Target: methyltransferase domain-containing protein from Gammaproteobacteria

Target sequence: MIRALSMHLLDRLTIRLFHDERQKQFSGDHARSLGWSSTESQFLRFKTMTQAINFEQKTVLDLGCGYGDFKTFLDMSCCIKSYTGVDQQSSFIKQAKSLFKHHTNCEFIKADFSATTLPKADIVVASGSLNYRARNKTYHAKVIKEMYERAEEAVIFNLLNSEHFTSSSLLEAHDPQQVLKYCLSFCPDSELITDYANEDFTIVMRHSNSSK

Starting minibinder sequence: MRVSERRLRRFARSFFGNITPRRRRQLVRLLRRVARENRRRDPILAALASALADRLEAGDIRGARDFLIGTVEVPEFGDSAPELFYYVRRFAQ

Folding the sequences together gives this model.
């Protein structure tokens, strides 16, 4: 039945009236550069990861963790066993330690994850942190393989999709099928996920005895 | 996407119960940006963000809290409600 009908109807009317008003008040200028792309993409990336992998009671290693936003996202819906964030930016790590200082299951490490032996975890993730152009042409392949070797159950990461993102001097896009093919060469249970965001794709790699 | 109602209530009560006028104005600016940027992609998210901002701008802090909590109970809002919740939670850090 319509148990919340009166509240739903009032909120729906509010949404409708606001939608009708928006054509006059909004400009596209501010949307493009600062908020919409980075904020929208982050949520869609995190949602995609939690739909593909069950994080409940798992240890998580987050490569390029920034301020720990993935931990913040996970806390909305599940209980992870522990979270380790790695980032080379000292300011990000300092802030993350401050934000999560009362959390007993969090650790933040200042390190270049491509040059440091990484701790093991049930699930290794990298969201938005593998998009920088690398002069070493084997860089991405090595990082992907290292993530796989550090994960006990699964790896999940995203990259910019070259079909919808033109590489620049700073950022590099990749062909999703080529990355999937590479992952399949050492992980038979590799999966490609697209269509959750225009410029992104996600790869999941699951170890053979991690189907649970 | 499912969000823990218990965690949302605890967060919302603490955050809105302690919000300063300066933080309230900052949150309104964020919510107006979210509304503008999502008008075409997710008009439900845009409307929810705007409705929350309106309540805060009017000084109705309790109404803003109750509105945010209520968004996850409306199936028609889909993932727009958890997305709004995520942006508010991240702001609150």
């Amino acid at each position: 039945m319509i148990r919340a009908l009166s509240m739903h109807l009032l909120d729906r009317l509010t949404i409708r009236l606001f939608h009708d008003e928006r054509q006059k008040q909004f400009s596209g200028d501010h949307a493009r550069s600062l908020g919409w792309s980075s904020t929208e993409s982050q949520f869609l990336r995190f949602k995609t990861m939690t739909q593909a992998i069950n994080f409940e009671q798992k240890t998580v290693l987050d490569l390029g963790c920034g301020y720990g936003d993935f931990k913040t996202f996970l806390d909305m819906s599940c209980c992870i066993k522990s979270y380790t964030g790695v980032d080379q930016q000292s300011s990000f790590i300092k802030q993350a330690k401050s934000l999560f200082k009362h959390h007993t299951n969090c650790e933040f490490i200042k390190a270049d994850f491509s040059a440091t032996t990484l701790p093991k975890a049930d699930i290794v993730v990298a969201s938005g942190s593998l998009n920088y152009r690398a002069r070493n042409k084997t860089y991405h392949a090595k990082v992907i393989k290292e993530m796989y070797e550090r994960a006990e159950e699964a790896v999940i990461f995203n990259l910019l999709n070259s079909e919808h993102f033109t590489s620049s001097s700073l950022l590099e896009a990749h062909d999703p099928q080529q990355v999937l093919k590479y992952c399949l060469s050492f992980c038979p249970d590799s999966e490609l996920i697209t269509d959750y965001a225009n410029e992104d794709f996600t790869i999941v790699m699951r170890h053979s005895n991690s189907s649970k | 996407m499912r969000v823990s109602e218990r965690r949302l209530r605890r967060f919302a009560r603490s955050f809105f119960g302690n919000i300063t006028p300066r933080r309230r104005r900052q949150l309104v600016r964020l919510l107006r940006r979210v509304a503008r940027e999502n008008r075409r992609r997710d008009p439900i998210l845009a409307a929810l963000a705007s409705a929350l901002a309106d309540r805060l701008e009017a000084g109705d802090i309790r109404g803003a809290r109750d509105f945010l909590i209520g968004t996850v109970e409306v199936p028609e809002f889909g993932d727009s409600a958890p997305e709004l919740f995520y942006y508010v939670r991240r702001f609150a850090q």

All structures and binding effects described here came from computational prediction, not measurement.

## Candidate 1: p.Arg7Leu

Variant p.Arg7Leu was predicted to be strongly affinity-lowering. In the starting design, Arg7 in binder helix 1 hydrogen-bonded to the backbone of target Asp75 and Cys78. A leucine side chain cannot make such bonds, but the candidate could not be placed reliably on the target, so their part in the result was uncertain. The starting design remained the parent sequence.

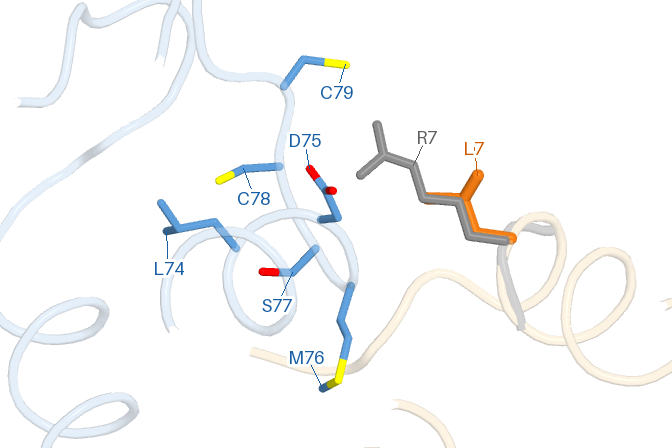
Mutation p.Arg7Leu overlaid on the parent pose beside target Leu74 through Cys79, with the old side chain gray, the new one orange and target residues blue. Only one of the repeated predictions is pictured each time, with dashes for its possible hydrogen bonds; the text follows the consensus of the predictions, so the two can differ.

## Candidate 2: p.Pro43Leu

Predicted binding after p.Pro43Leu was much weaker. Pro43, in binder helix 3, had only grazed target His19, and no dependable binding arrangement emerged with leucine. So small a contact did not explain the loss, though proline's restricted backbone may have helped shape this part of the binder. The mutation was dropped.

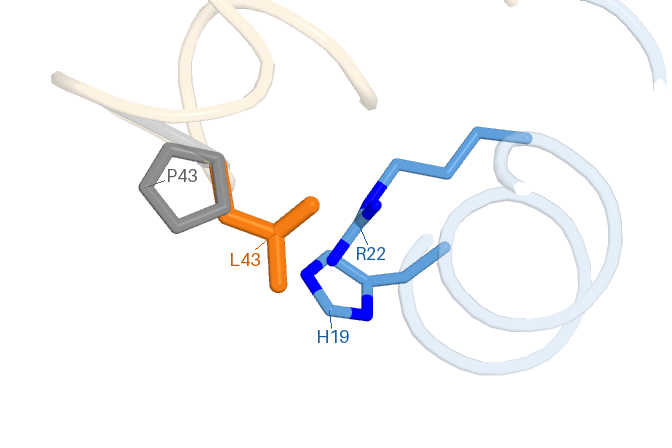
Mutation p.Pro43Leu overlaid on the parent pose near target His19 and Arg22.

## Candidate 3: p.Arg32Val

Incorporating p.Arg32Val sharply reduced the computed affinity. Arg32, in binder helix 2, had no persistent contact with the target, and the variant's placement was uncertain, so the interface offered no explanation. Valine's branched side chain is less suited to helices and may have disturbed the binder's own structure. Arg32 stayed.

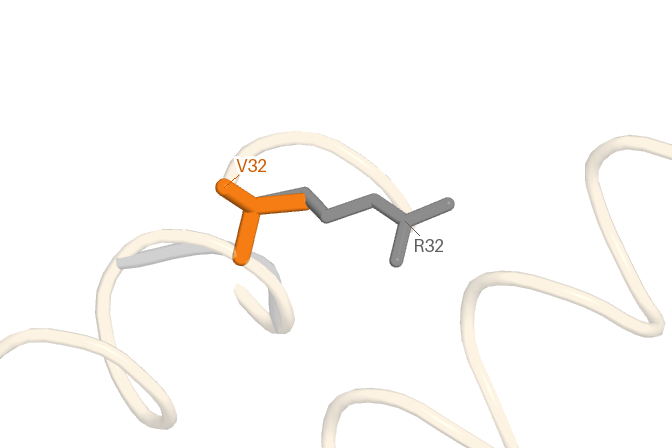
Mutation p.Arg32Val overlaid on the parent pose, with no target residue near enough to show.

## Candidate 4: p.Val3Trp

The binder with p.Val3Trp was expected to bind far less avidly than the parent sequence. Val3, in the binder's N-terminal loop, had lightly touched target Met76. With tryptophan, the complex could not be modelled with confidence. The bulky indole may have been hard to accommodate there, and valine was kept.

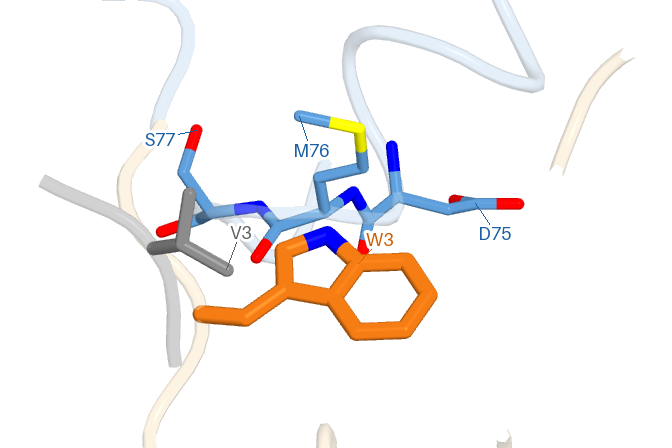
Mutation p.Val3Trp overlaid on the parent pose near target Asp75, Met76 and Ser77.

## Candidate 5: p.Glu83Leu

Variant p.Glu83Leu was predicted to be strongly affinity-enhancing. Glu83, in binder helix 5, had rested against target Phe43, whereas leucine lay against both Phe43 and Glu40. A neutral hydrocarbon probably suited the aromatic ring and its acidic neighbour better than a carboxylate did.

The binder also moved, bringing its Ser4 against target Ser77, its Pro82 against target Phe43 and its Tyr86 against target Thr39, while its Arg41 lost packing with target Glu40. This candidate became the parent sequence.

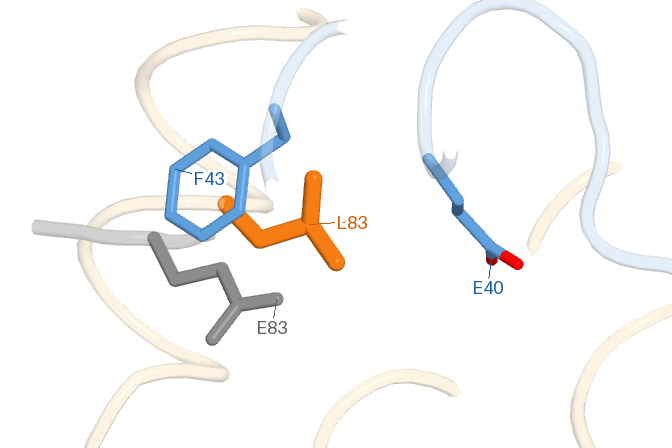
Mutation p.Glu83Leu with target Glu40 and Phe43.

## Candidate 6: p.Phe85Arg

Modelled binding after p.Phe85Arg was much weaker. Phe85, in binder helix 5, had leaned on target Met76, which arginine scarcely reached. The binder shifted, and its Met1 lost contact with target Phe43, Lys47 and Phe73. Binder Phe67 and Phe77 met target Leu9 and Leu13, respectively, but binder Arg55 came close to the like-charged target Arg12. A charged group was probably a poor partner for the nonpolar methionine, and the mutation was discarded.

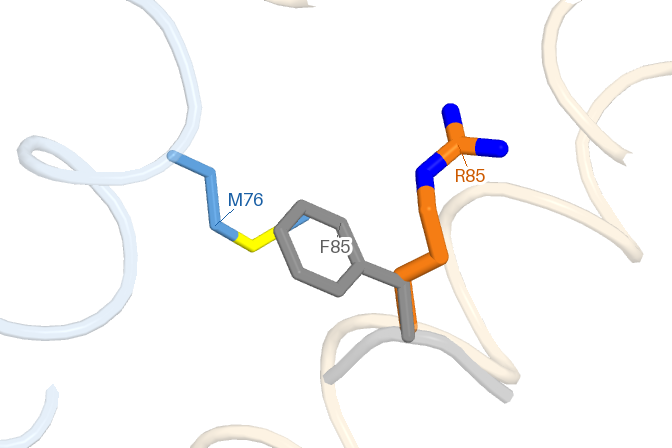
Mutation p.Phe85Arg beside target Met76.

## Candidate 7: p.Tyr86Ile

Incorporating p.Tyr86Ile greatly reduced the predicted affinity. From binder helix 5, Tyr86 had nestled among target Thr39, Phe43, Phe46, Phe73 and Met76 and hydrogen-bonded to Gln42. The isoleucine variant had no reliable position on the target. Lacking both ring and hydroxyl, isoleucine presumably could neither fill this largely aromatic site nor satisfy its polar edge. Tyr86 was retained.

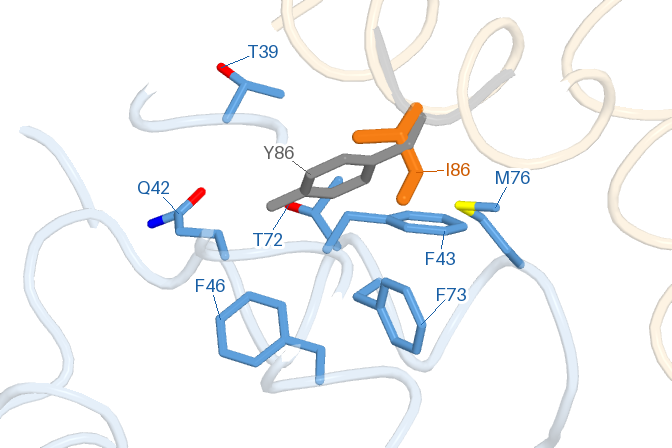
Mutation p.Tyr86Ile overlaid on the parent pose among target Thr39, Gln42, Phe43, Phe46, Thr72, Phe73 and Met76.

## Candidate 8: p.Arg40Asp

The binder with p.Arg40Asp was expected to bind about as avidly as the parent sequence. Arg40, in a binder loop, had touched target Arg22 and Phe26 and made a backbone hydrogen bond with Arg22, at the cost of bringing like charges together. In the shifted complex, aspartate made no lasting target contact. Relief of repulsion may have offset the lost interactions. The mutation was not carried forward.

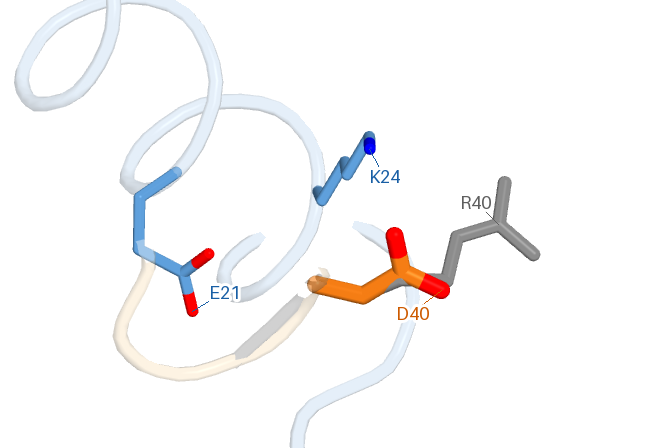
Mutation p.Arg40Asp near target Glu21 and Lys24, with the parent binder overlaid on the new pose.

## Candidate 9: p.Phe85Trp

Variant p.Phe85Trp was predicted to be roughly affinity-preserving. Binder Phe85 had packed against target Met76, while the larger tryptophan only brushed it. Arginine had loosened the same contact with a much poorer result, suggesting that nonpolar character mattered more at this helix 5 position than close packing alone. The parent sequence was unchanged.

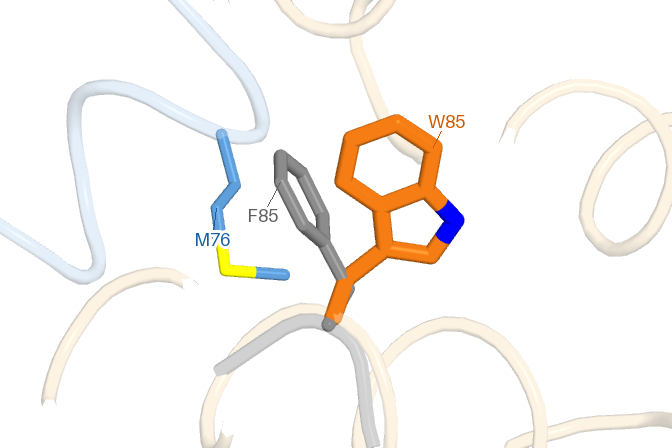
Mutation p.Phe85Trp beside target Met76.

## Candidate 10: p.Arg7Leu

Predicted binding after p.Arg7Leu, now on the parent sequence carrying Leu83, was stronger. Binder Arg7 had hydrogen-bonded to the backbone of target Asp75 and Cys78 and touched Cys79. Leucine gave up the hydrogen bonds and settled against Cys78 and Cys79, fairly nonpolar residues in a target loop. As the binder shifted, its Gln93 reached target Phe100.

The same mutation had fared very poorly in candidate 1, which differed only at position 83. Leu83 may have anchored the binder well enough for packing to replace the arginine's hydrogen bonds. Leu7 joined the parent sequence.

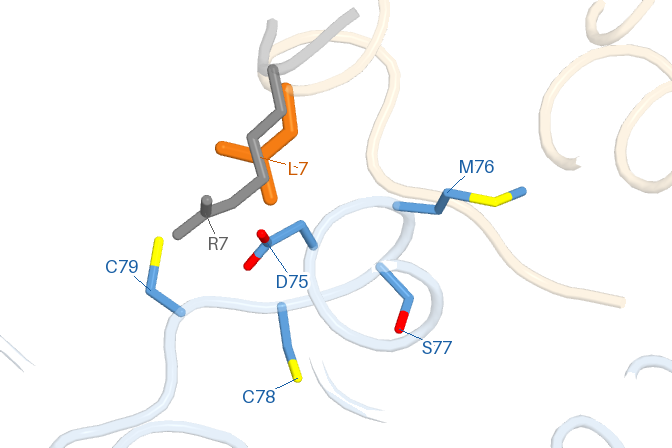
Mutation p.Arg7Leu with target Asp75, Met76, Ser77, Cys78 and Cys79.

## Candidate 11: p.Met1Phe

Incorporating p.Met1Phe left the computed affinity about the same. At the binder's N-terminus, Met1 had contacted target Phe43, Lys47 and Phe73, and phenylalanine exchanged Phe43 for Ser77. Binder Leu7 also gained contact with target Ser77, and binder Phe85 with target Met76. Binder Leu8 and Arg89 left Met76, the latter meeting target Thr72 instead. These trades appeared to cancel, and Met1 stayed.

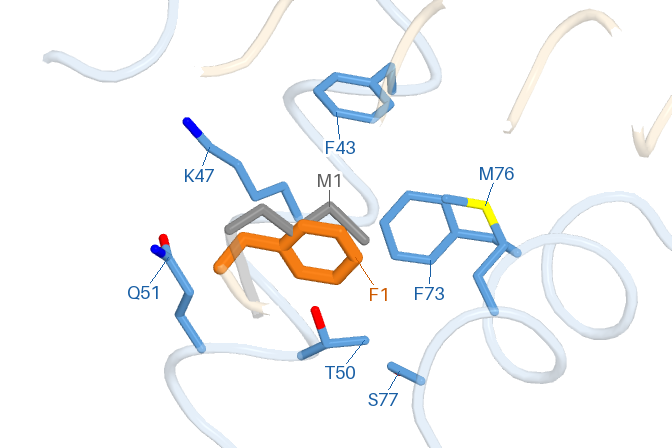
Mutation p.Met1Phe among target residues including Phe43, Lys47, Phe73 and Ser77.

## Candidate 12: p.Arg90Leu

The binder with p.Arg90Leu was expected to bind more avidly than the parent sequence. Arg90, in binder helix 5, had hydrogen-bonded to target Thr39 and Gln42 and formed a salt bridge with Asp69. In the repositioned binder, leucine simply rested against Asp69.

The contacts alone did not explain the gain. Arginine's polar bonds may barely have repaid the cost of shedding water and immobilizing a long side chain, whereas leucine could cover the surface more cheaply. Leu90 was carried forward.

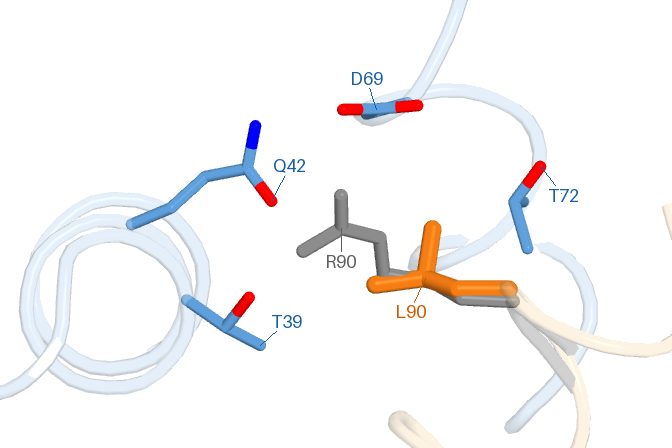
Mutation p.Arg90Leu with target Thr39, Gln42, Asp69 and Thr72.

## Candidate 13: p.Pro82Lys

Variant p.Pro82Lys was predicted to be strongly affinity-lowering. Both proline and lysine contacted target Phe43 from binder helix 5. The binder moved, however, and although its Leu30 reached target Leu13, its Met1 came away from target Phe43, Lys47 and Phe73. Compact, rigid proline may have maintained a geometry that flexible, charged lysine could not. Pro82 was kept.

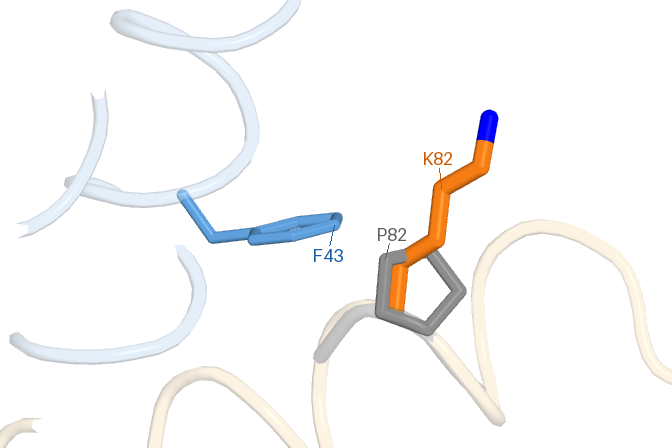
Mutation p.Pro82Lys beside target Phe43, with the parent binder overlaid on the new pose.

## Candidate 14: p.Phe85Val

Modelled binding after p.Phe85Val was stronger. In this parent sequence, binder Phe85 only skimmed target Met76, while valine packed against it as the binder shifted. Binder Leu7 gained contact with target Ser77, and binder Asp79 with target Phe43. Binder Gln93 traded packing against target Leu99 for a hydrogen bond to its backbone, and binder Arg89 lost a salt bridge to target Asp75.

Alongside the arginine and tryptophan results on an earlier parent sequence, this suggested that position 85 preferred a nonpolar side chain, with a small one letting helix 5 seat better. Val85 entered the parent sequence.

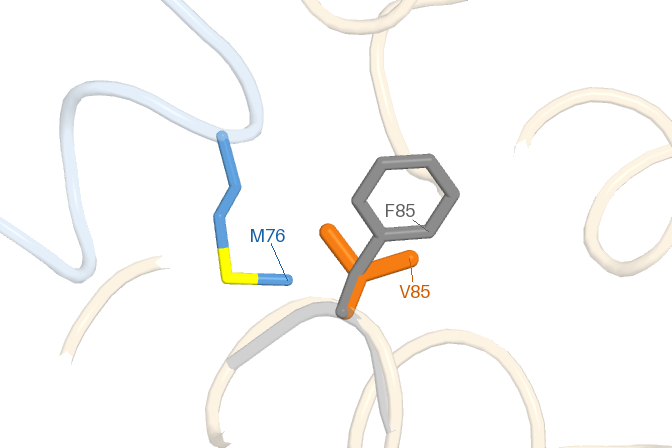
Mutation p.Phe85Val beside target Met76, with the parent binder overlaid on the new pose.

## Candidate 15: p.Glu73Arg

Incorporating p.Glu73Arg did not appreciably alter the predicted affinity. Neither residue at this position in binder helix 4 engaged the target consistently, which probably explained why charge reversal was tolerated. The binder shifted and its Arg89 lost contact with target Met76, without evident net cost. Glu73 remained.

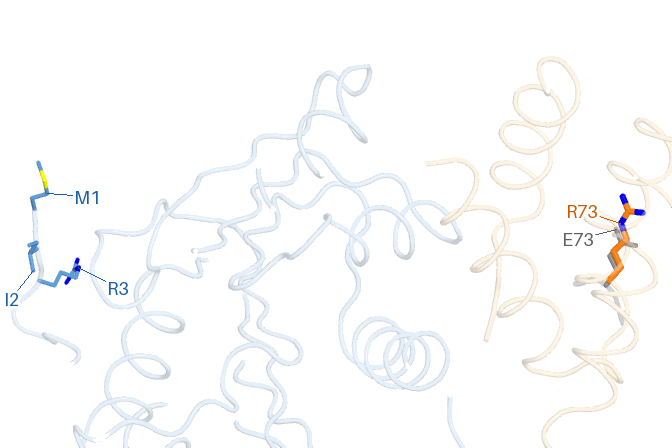
Mutation p.Glu73Arg near target Met1, Ile2 and Arg3.

## Candidate 16: p.Val3Leu

The binder with p.Val3Leu was expected to bind less avidly than the parent sequence. Both side chains lay against target Met76 from the binder's N-terminal loop, so the contacts gave no clear cause, although the binder moved. Together with the larger loss for tryptophan, the result suggested limited room here. Val3 was retained.

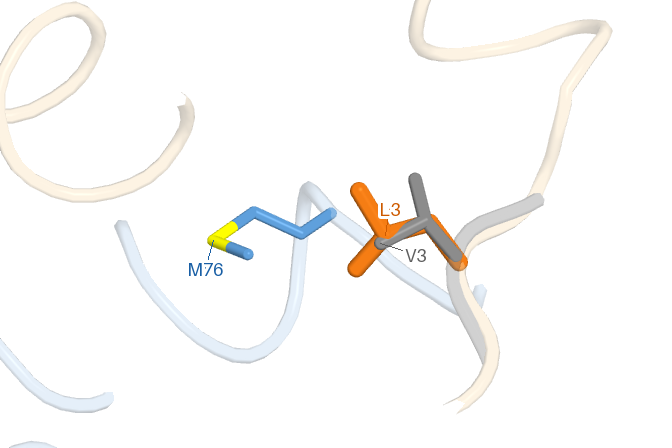
Mutation p.Val3Leu beside target Met76.

## Candidate 17: p.Arg89Gln

Variant p.Arg89Gln was predicted to be affinity-lowering. Arg89, in binder helix 5, had stretched along target Asp75 and Met76, whereas glutamine made only glancing contact with these residues and Thr72. In the shifted complex, binder Asp79 also parted from target Phe43. Arginine's reach, and perhaps its positive charge near Asp75, seemed to suit this surface better. The mutation was dropped.

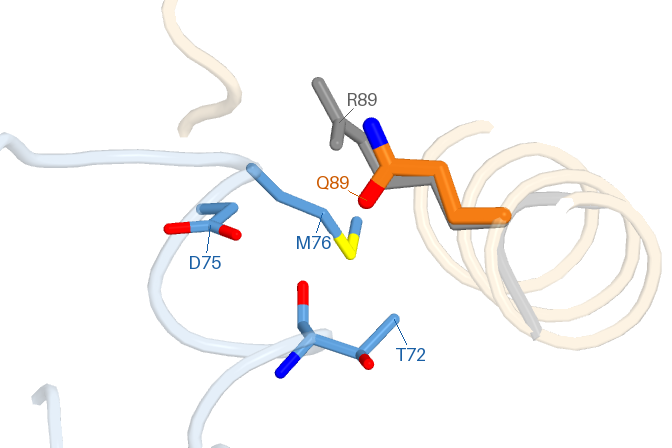
Mutation p.Arg89Gln with target Thr72, Asp75 and Met76.

## Final design

Candidate 14 was the best overall, carrying p.Arg7Leu, p.Glu83Leu, p.Phe85Val and p.Arg90Leu. It was predicted to bind far more strongly than the starting design, and its interface was modelled with confidence.

Final sequence: MRVSERLLRRFARSFFGNITPRRRRQLVRLLRRVARENRRRDPILAALASALADRLEAGDIRGARDFLIGTVEVPEFGDSAPLLVYYVRLFAQ

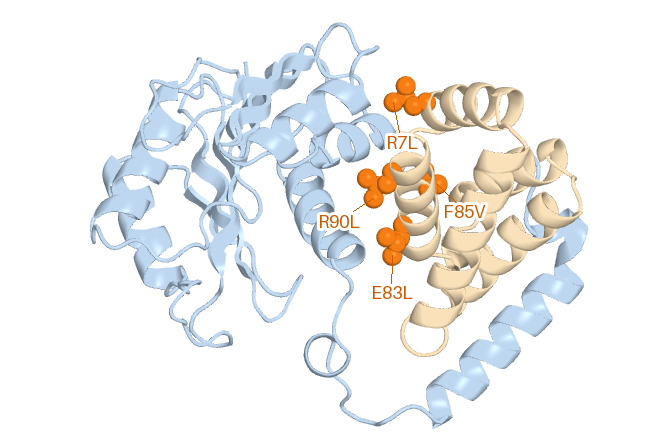
The whole final complex, with the target pale blue, the binder pale orange and side chains that differ from the start as orange spheres.

## What the predictions favored

The predictions favored an interface built on binder helix 5, laid across the target helices bearing Phe43, Phe46, Phe73 and Met76. Binder Tyr86 supplied an aromatic ring for that patch and a hydrogen bond to target Gln42. Around it, the preferred binder residues were nonpolar: Pro82 and Leu83 against target Phe43, a small Val85 against target Met76, and Leu90 against target Asp69 and Thr72. Position 89 did better with a long arginine than with glutamine.

At the binder's N-terminus, methionine or phenylalanine served at position 1, and compact valine was preferred at position 3. Leucine at position 7 suited target Cys78 and Cys79, but helped only once Leu83 was present. Polar contacts completed the modelled interface, though none of these was probed by mutation: binder Arg41 and Asp79 formed salt bridges with target Glu40 and Lys47, respectively, and binder Gln93 hydrogen-bonded to target Thr72 and the Leu99 backbone.

The predictions argued against lysine at binder position 82, glutamate at 83, arginine at 85, isoleucine at 86 and added bulk at 3. Charge reversals at 40 and 73 brought no predicted gain, while valine at 32 and leucine at 43 were heavily disfavored in the starting design, even though the residues they replaced had little or no contact with the target.